A nanobody against a bacterial BrnT family toxin

The binder covers a stretch of β-strands on a bacterial BrnT family toxin, together with a charged loop and a nearby helix. This surface offers aromatic and aliphatic side chains, exposed backbone, and both acidic and basic groups.

Target sequence: MRIEFDPAKDAANHAKHGVSLSMAVDLDWEAALVWVDERLEYGETRMIALAPKTETLYCVVFVNRGELRRVISLRRANRREVKYYVENL

Starting nanobody sequence: QVQLQESGGGLVQPGGSLRLSCAASGFTDDNSQMNWVRQAPGEGREWVSSIRWYRDKPYYADSVKGRFTIARDNVKNTLYLLMDSLKSDDTAVYYCARINIGGGLAPSGGYSWGQGTQVTVSS

All structures and outcomes here are computed predictions, and none has been checked by experiment. Residues are numbered sequentially along each chain, without an antibody scheme. Mutations are always in the binder, and each mutant is compared with the parent, the best design so far.

1. What does p.Tyr54Lys/p.Ile99Val/p.Tyr111Phe do to affinity for the target? It reduces predicted affinity. In the parent's CDR3, Ile99 rests on target Trp35, while Tyr111 lies against target Leu33 and Asn88 and hydrogen-bonds to the Val34 backbone. Tyr54 in CDR2 has no stable contact. Phenylalanine lacks the hydrogen-bonding hydroxyl and valine is shorter than isoleucine. Either could matter, but the mutant cannot be placed reliably on the target.

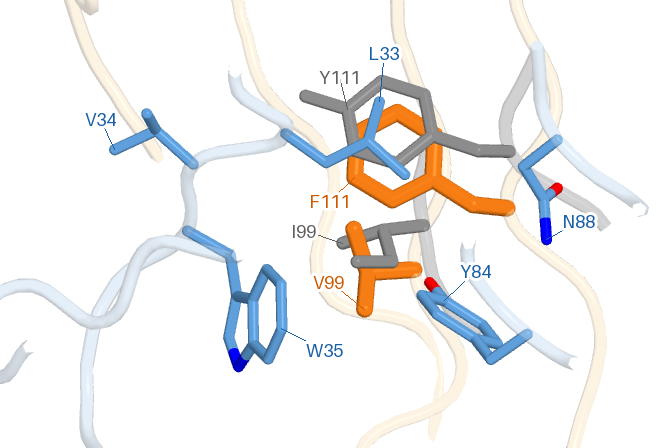
Mutations p.Tyr111Phe/p.Ile99Val are shown with old side chains gray, new ones orange, and target residues including Val34, Trp35 and Asn88 blue. Only one of the repeated predictions is pictured each time, with dashes for its possible hydrogen bonds; some don't hold up in repeat predictions, and the text doesn't count them.

2. Does p.Tyr59Asn weaken the interaction between binder and target? Yes, it is predicted to weaken it greatly. Tyr59 in CDR2 lies across target Val36, Glu38 and Thr45, and with asparagine no dependable binding arrangement emerges. A small amide probably cannot cover the same surface as the ring.

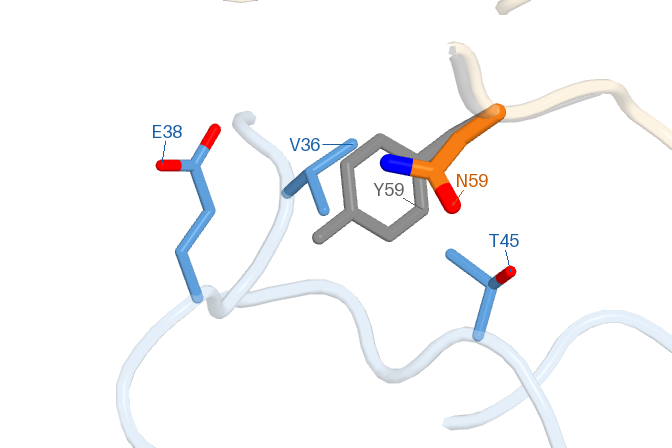
Mutation p.Tyr59Asn is overlaid on the parent's pose beside target Val36, Glu38 and Thr45.

3. Is the p.Gln33Tyr/p.Arg52His/p.Tyr59Gln mutant worse at binding than the parent? Yes, it is predicted to be far worse. In the parent, Gln33 in CDR1 hydrogen-bonds to the target's Val36 backbone and to Glu38, which also forms a salt bridge with Arg52 in CDR2. The new contacts are uncertain. Losing the binder's Tyr59 ring again may contribute, though the three effects cannot be separated.

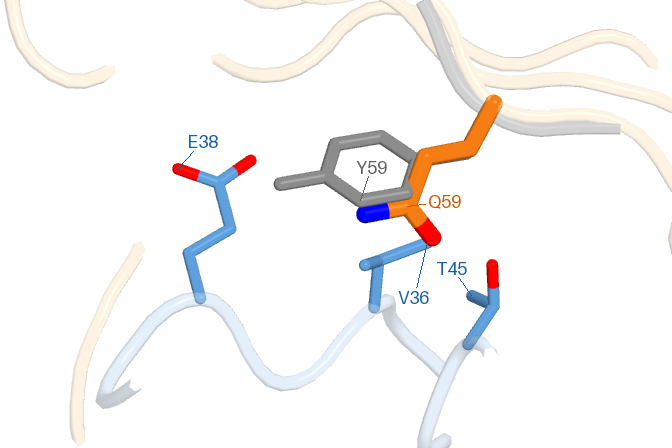
Mutation p.Tyr59Gln is overlaid on the parent's pose near target Val36, Glu38 and Thr45.

4. Does p.Tyr111Ile weaken or strengthen the binder's grip? It weakens the modelled grip, and the binder's position becomes unclear. Isoleucine is hydrophobic but has neither a ring to lay against target Leu33 and Asn88 nor a side-chain hydrogen-bond donor, suggesting that hydrophobicity alone is insufficient here.

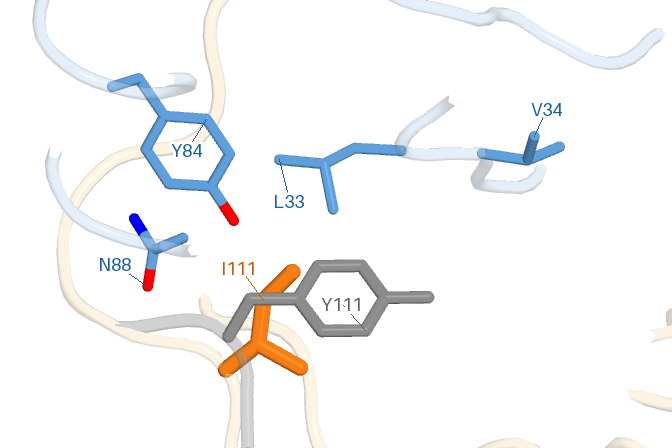
Mutation p.Tyr111Ile appears with target Leu33, Val34, Tyr84 and Asn88.

5. How does p.Ile99Val/p.Leu105Arg/p.Pro107Ser affect affinity? It sharply reduces predicted affinity. In the parent's CDR3, Ile99 and Pro107 both touch target Trp35, the proline also meets target Tyr84, and Leu105 lies along target Arg39. The mutant has no trustworthy placement. Poorer packing on the aromatic rings and repulsion between arginines are both plausible causes.

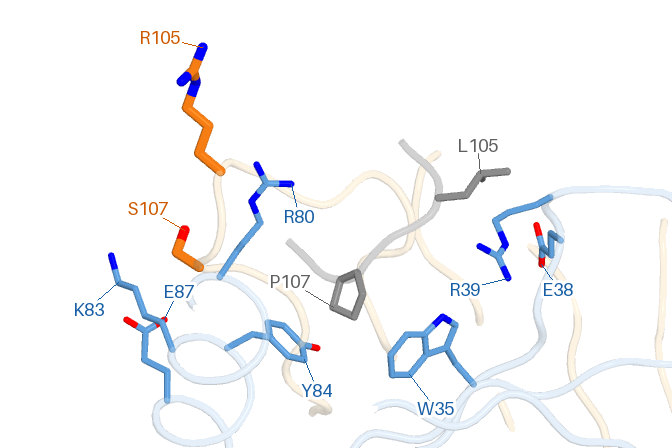
Mutations p.Leu105Arg/p.Pro107Ser are overlaid on the parent's pose near target Trp35, Arg39 and Tyr84.

6. Does p.Arg52Asn weaken the interaction? No, the predicted interaction tightens. Binder Arg52 gives up its salt bridge to target Glu38, but Asn52 sits against that glutamate and hydrogen-bonds to it, while binder Arg55 takes over the salt bridge. The shorter side chain seems to let two CDR2 residues share one acid. This mutant becomes the parent.

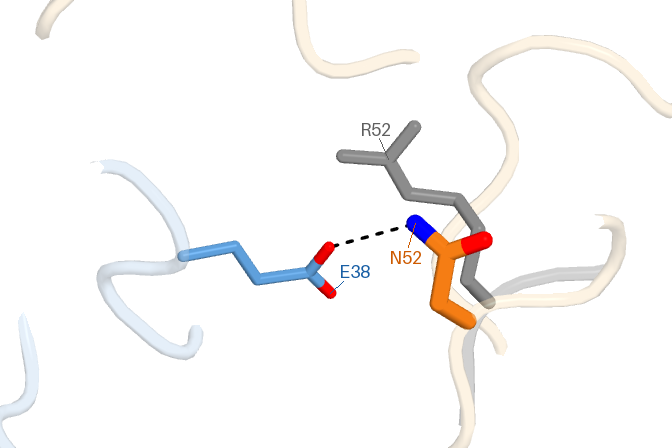
Mutation p.Arg52Asn is shown beside target Glu38.

7. Does the p.Tyr59Lys/p.Leu105Trp/p.Gly109Leu mutant bind worse than its parent? Yes, its computed binding is far worse. In the parent, Leu105 touches target Arg39 and Ile48, and the backbone of Gly109 in CDR3 hydrogen-bonds to target Tyr84. Larger residues may crowd both sites, and the binder also loses the Tyr59 ring. Without a reliable structure, the cause stays open.

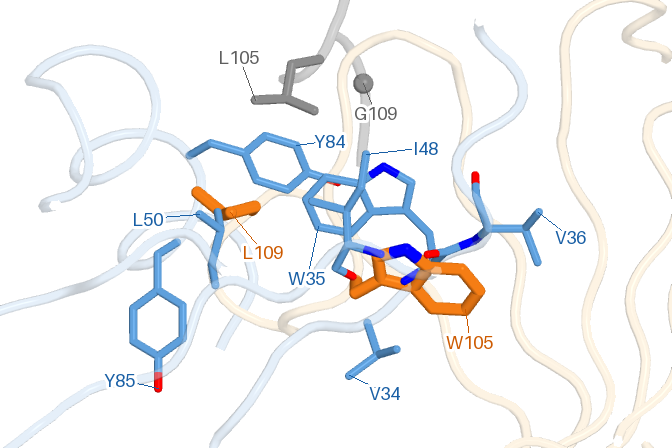
Mutations p.Leu105Trp/p.Gly109Leu are overlaid on the parent's pose near target Trp35, Ile48 and Tyr84.

8. Does p.Ile101Leu/p.Ala106Leu/p.Tyr111Trp loosen or strengthen the grip? It greatly strengthens the predicted grip. In CDR3, Ala106 only grazes the target helix, whereas Leu106 settles against its Arg80, Glu81 and Tyr84. Binder Trp111 gives up tyrosine's contact with target Leu33 and hydrogen bond to Val34, but covers Val34, Trp35, Tyr84 and Asn88, hydrogen-bonds to Tyr84, and keeps the backbone bond to Asn88. Binder residue 101 leaves target Trp35 but stays on Glu38, and framework Asp62 gains a hydrogen bond to the target's Gly66 backbone. Fuller packing across strand and helix probably explains the gain, though no single mutation can be credited. All three join Asn52 in the new parent.

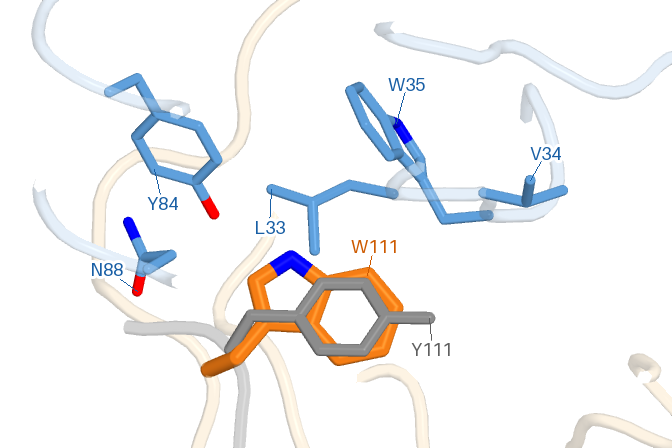
Mutation p.Tyr111Trp appears with target Leu33, Val34, Trp35, Tyr84 and Asn88.

9. What does p.Leu105Arg do to affinity? It lowers predicted affinity steeply. Binder Leu105 now contacts target Arg39, Ile48 and Cys59. Arginine keeps those contacts but brings its positive charge close to target Arg39 and Arg75, so repulsion is the likely cost.

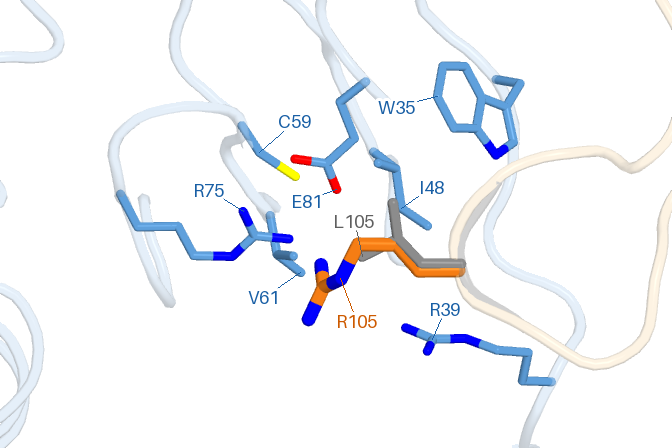
Mutation p.Leu105Arg is shown among target Arg39, Ile48, Cys59 and Arg75.

10. Does p.Asn52Arg/p.Ile99Val/p.Gly103Asn weaken the interaction? Yes, the modelled interaction is much weaker. Binder Arg52 regains its salt bridge to target Glu38, reversing a favorable mutation. Binder Val99 loses isoleucine's contact with target Trp35 and only brushes Tyr84, which also loses its hydrogen bond from binder Trp111. CDR3 residue 103 hardly reaches target Arg39 in either form, making the other two mutations likelier causes.

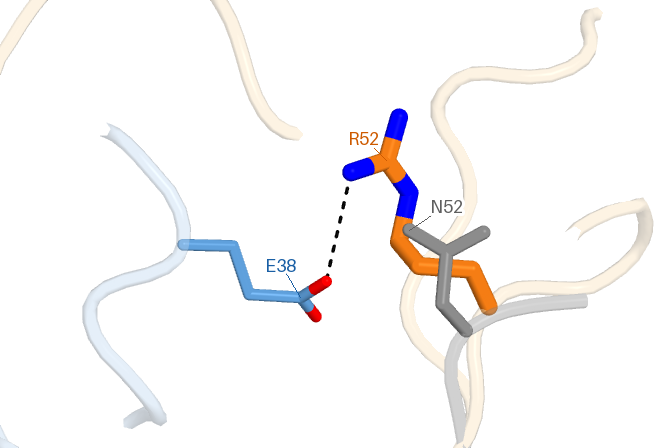
Mutation p.Asn52Arg is shown beside target Glu38.

11. Is p.Asn52Arg/p.Leu105Arg/p.Pro107Gly a poorer binder than the parent? Yes, it is expected to be far poorer, and its contacts cannot be assigned with confidence. It undoes the favorable Asn52, repeats the arginine that is costly alone in mutant 9, and removes the proline ring from target Trp35 and Tyr84.

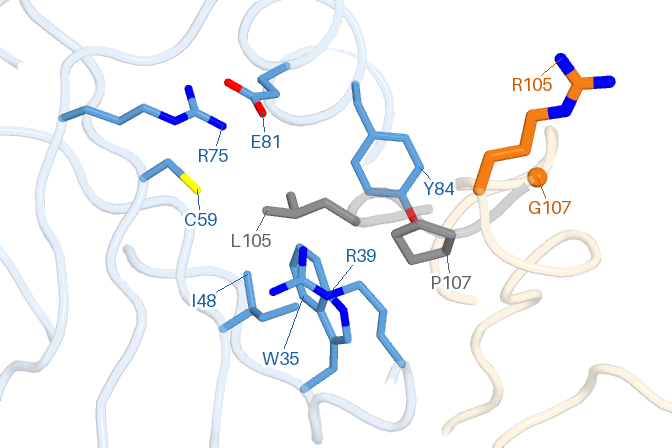
Mutations p.Leu105Arg/p.Pro107Gly are overlaid on the parent's pose near target Trp35, Arg39, Arg75 and Tyr84.

12. Does p.Lys57Leu/p.Pro107Met/p.Gly109Val weaken or strengthen the hold on the target? It severely weakens the predicted hold, leaving no convincing complex. Leucine cannot form the salt bridge that Lys57 in CDR2 makes with target Glu41. Replacing proline and glycine may also reshape CDR3 where it meets target Trp35 and Tyr84.

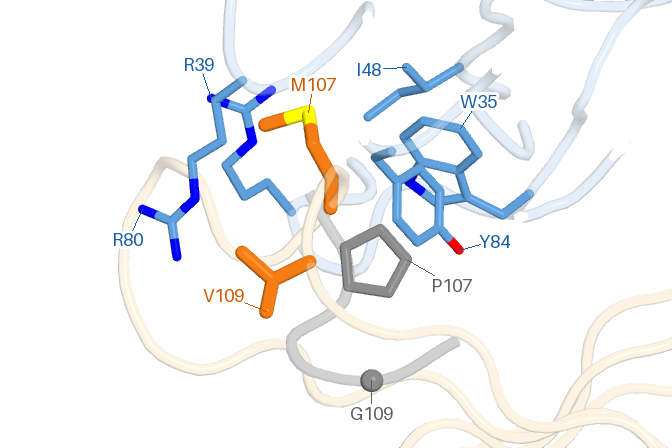
Mutations p.Pro107Met/p.Gly109Val appear with target Trp35, Arg80 and Tyr84.

13. What happens to affinity with p.Pro107Gly alone? Predicted affinity falls sharply. Proline's contacts with target Trp35 and Tyr84 disappear, and its neighbors suffer too: binder Leu105 leaves target Cys59, binder Leu106 leaves target Arg80, and binder Gly109 loses its bond to target Tyr84. The rigid proline probably holds this stretch of CDR3 in shape.

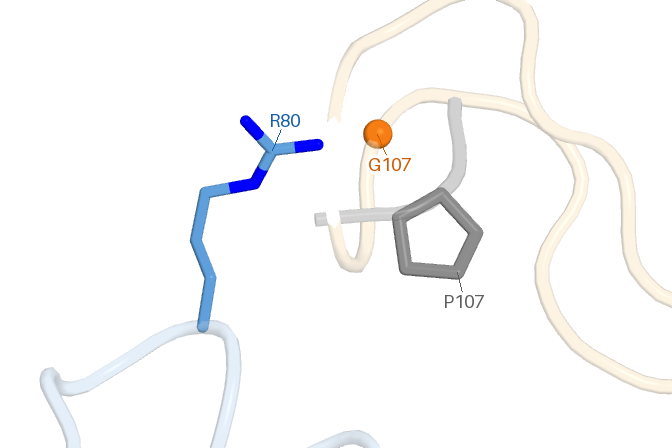
Mutation p.Pro107Gly is shown near target Arg80, with the parent laid onto the mutant's pose.

14. Is the interaction weakened by p.Asn52Arg/p.Ile99Val/p.Trp111Pro? Yes, it is computed to be much weaker, with no well-defined complex. Proline at 111 has neither the indole that covers target Trp35 and Tyr84 nor a backbone NH to donate a hydrogen bond. The other two mutations also occur in mutant 10, so proline need not account for the whole loss.

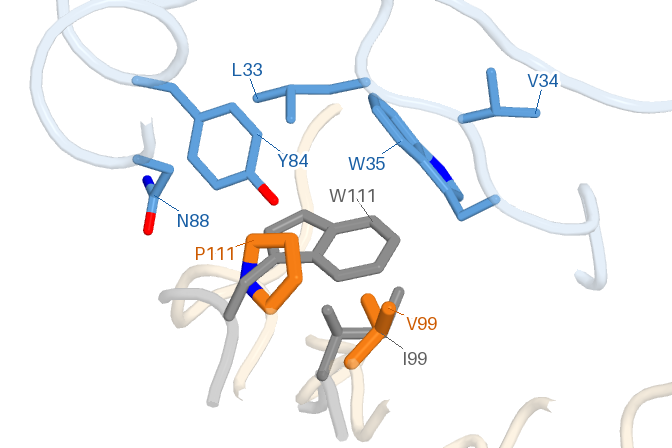
Mutations p.Trp111Pro/p.Ile99Val appear with target Val34, Trp35, Tyr84 and Asn88.

15. Is the p.Leu105Arg/p.Pro107Gly/p.Trp111Pro mutant worse at binding than the parent? Yes, it is predicted to be far worse, and where it sits is uncertain. The first two mutations are each damaging alone, and the third removes the ring that spans the target's strand and helix.

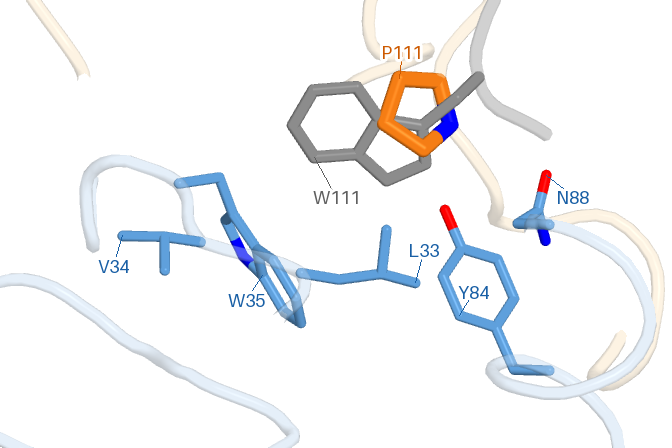
Mutation p.Trp111Pro is overlaid on the parent's pose near target Val34, Trp35, Tyr84 and Asn88.

16. Does p.Ser50Ile loosen or tighten the grip? It loosens the modelled grip greatly. Ser50 in CDR2 scarcely meets target Val36, while isoleucine presses against it. Binder Gln33 and Leu105 gain contacts with target Trp35, as does binder Trp111 with target Leu33. However, framework Trp47 leaves target Val36 and Met47, and binder Gln33 loses its hydrogen bond to target Glu38. The added bulk apparently displaces contacts worth more than those it creates.

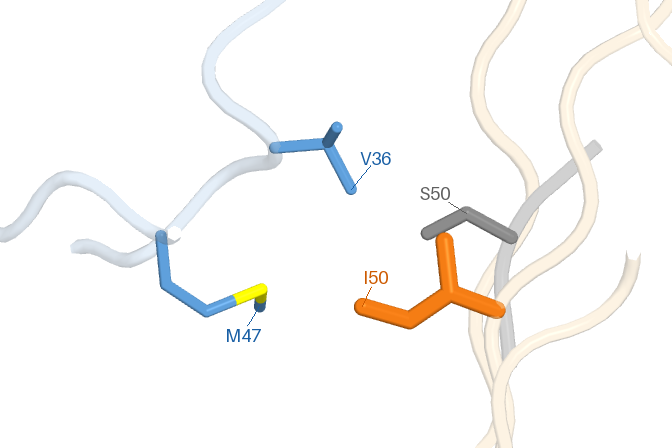
Mutation p.Ser50Ile is shown beside target Val36 and Met47.

17. What does p.Leu101Ile/p.Leu106Ala/p.Trp111Arg do to affinity? It greatly reduces predicted affinity. The binder shifts, and none of the three positions keeps a lasting contact. Binder Ile99 picks up target Tyr84, but binder Gly109 loses its bond to that tyrosine and binder Leu105 leaves target Cys59. Removing the packing gained in mutant 8 likely unseats CDR3.

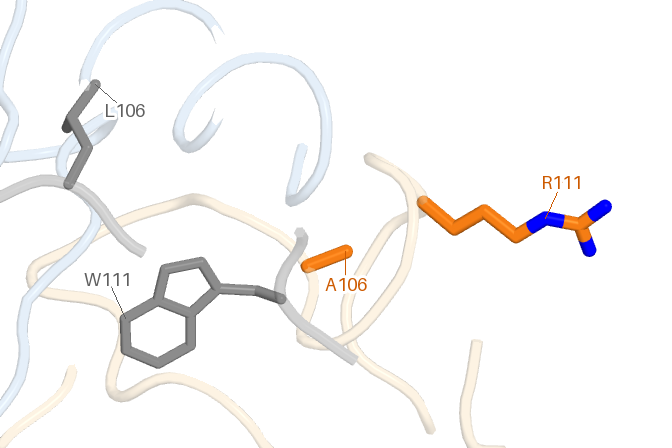
Mutations p.Trp111Arg/p.Leu106Ala are shown with the parent laid onto the mutant's pose and no target residue near enough to draw.

The best design is mutant 8, carrying p.Arg52Asn/p.Ile101Leu/p.Ala106Leu/p.Tyr111Trp. It is predicted to bind far better than the starting nanobody, with moderate confidence in its modelled interface.

Final sequence: QVQLQESGGGLVQPGGSLRLSCAASGFTDDNSQMNWVRQAPGEGREWVSSINWYRDKPYYADSVKGRFTIARDNVKNTLYLLMDSLKSDDTAVYYCARINLGGGLLPSGGWSWGQGTQVTVSS

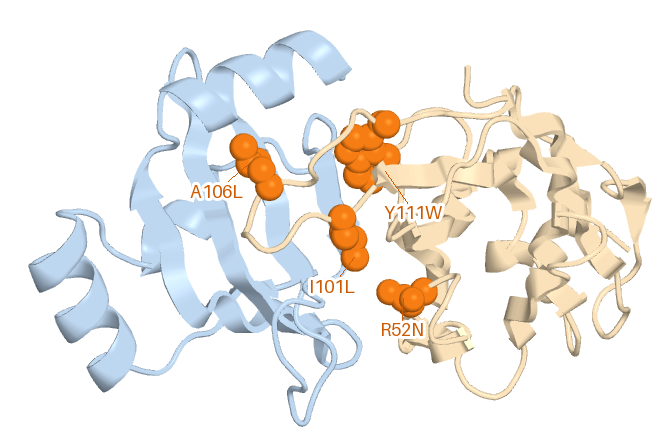
The final complex shows the target in pale blue, the binder in pale orange, and side chains that differ from the start as orange spheres.

The predictions favor a binder whose CDR3 packs closely around target Trp35 and Tyr84. That means a rigid proline at 107, an uncharged leucine at 105, and an aromatic hydrogen-bond donor at 111, best as tryptophan together with leucines at 101 and 106. Binder Ile99 and Gly109 also contact this patch, though neither is mutated alone.

Around target Val36, Glu38 and Glu41, the predictions favor a tyrosine ring at binder position 59, a small residue at 50, and asparagine at 52. Binder Gln33, Trp47, Arg55 and Lys57 supply the surrounding hydrogen bonds, packing and salt bridges. The predictions disfavor positive charge at 105, flexible glycine at 107, extra bulk at 50, and loss of the ring at 59 or 111.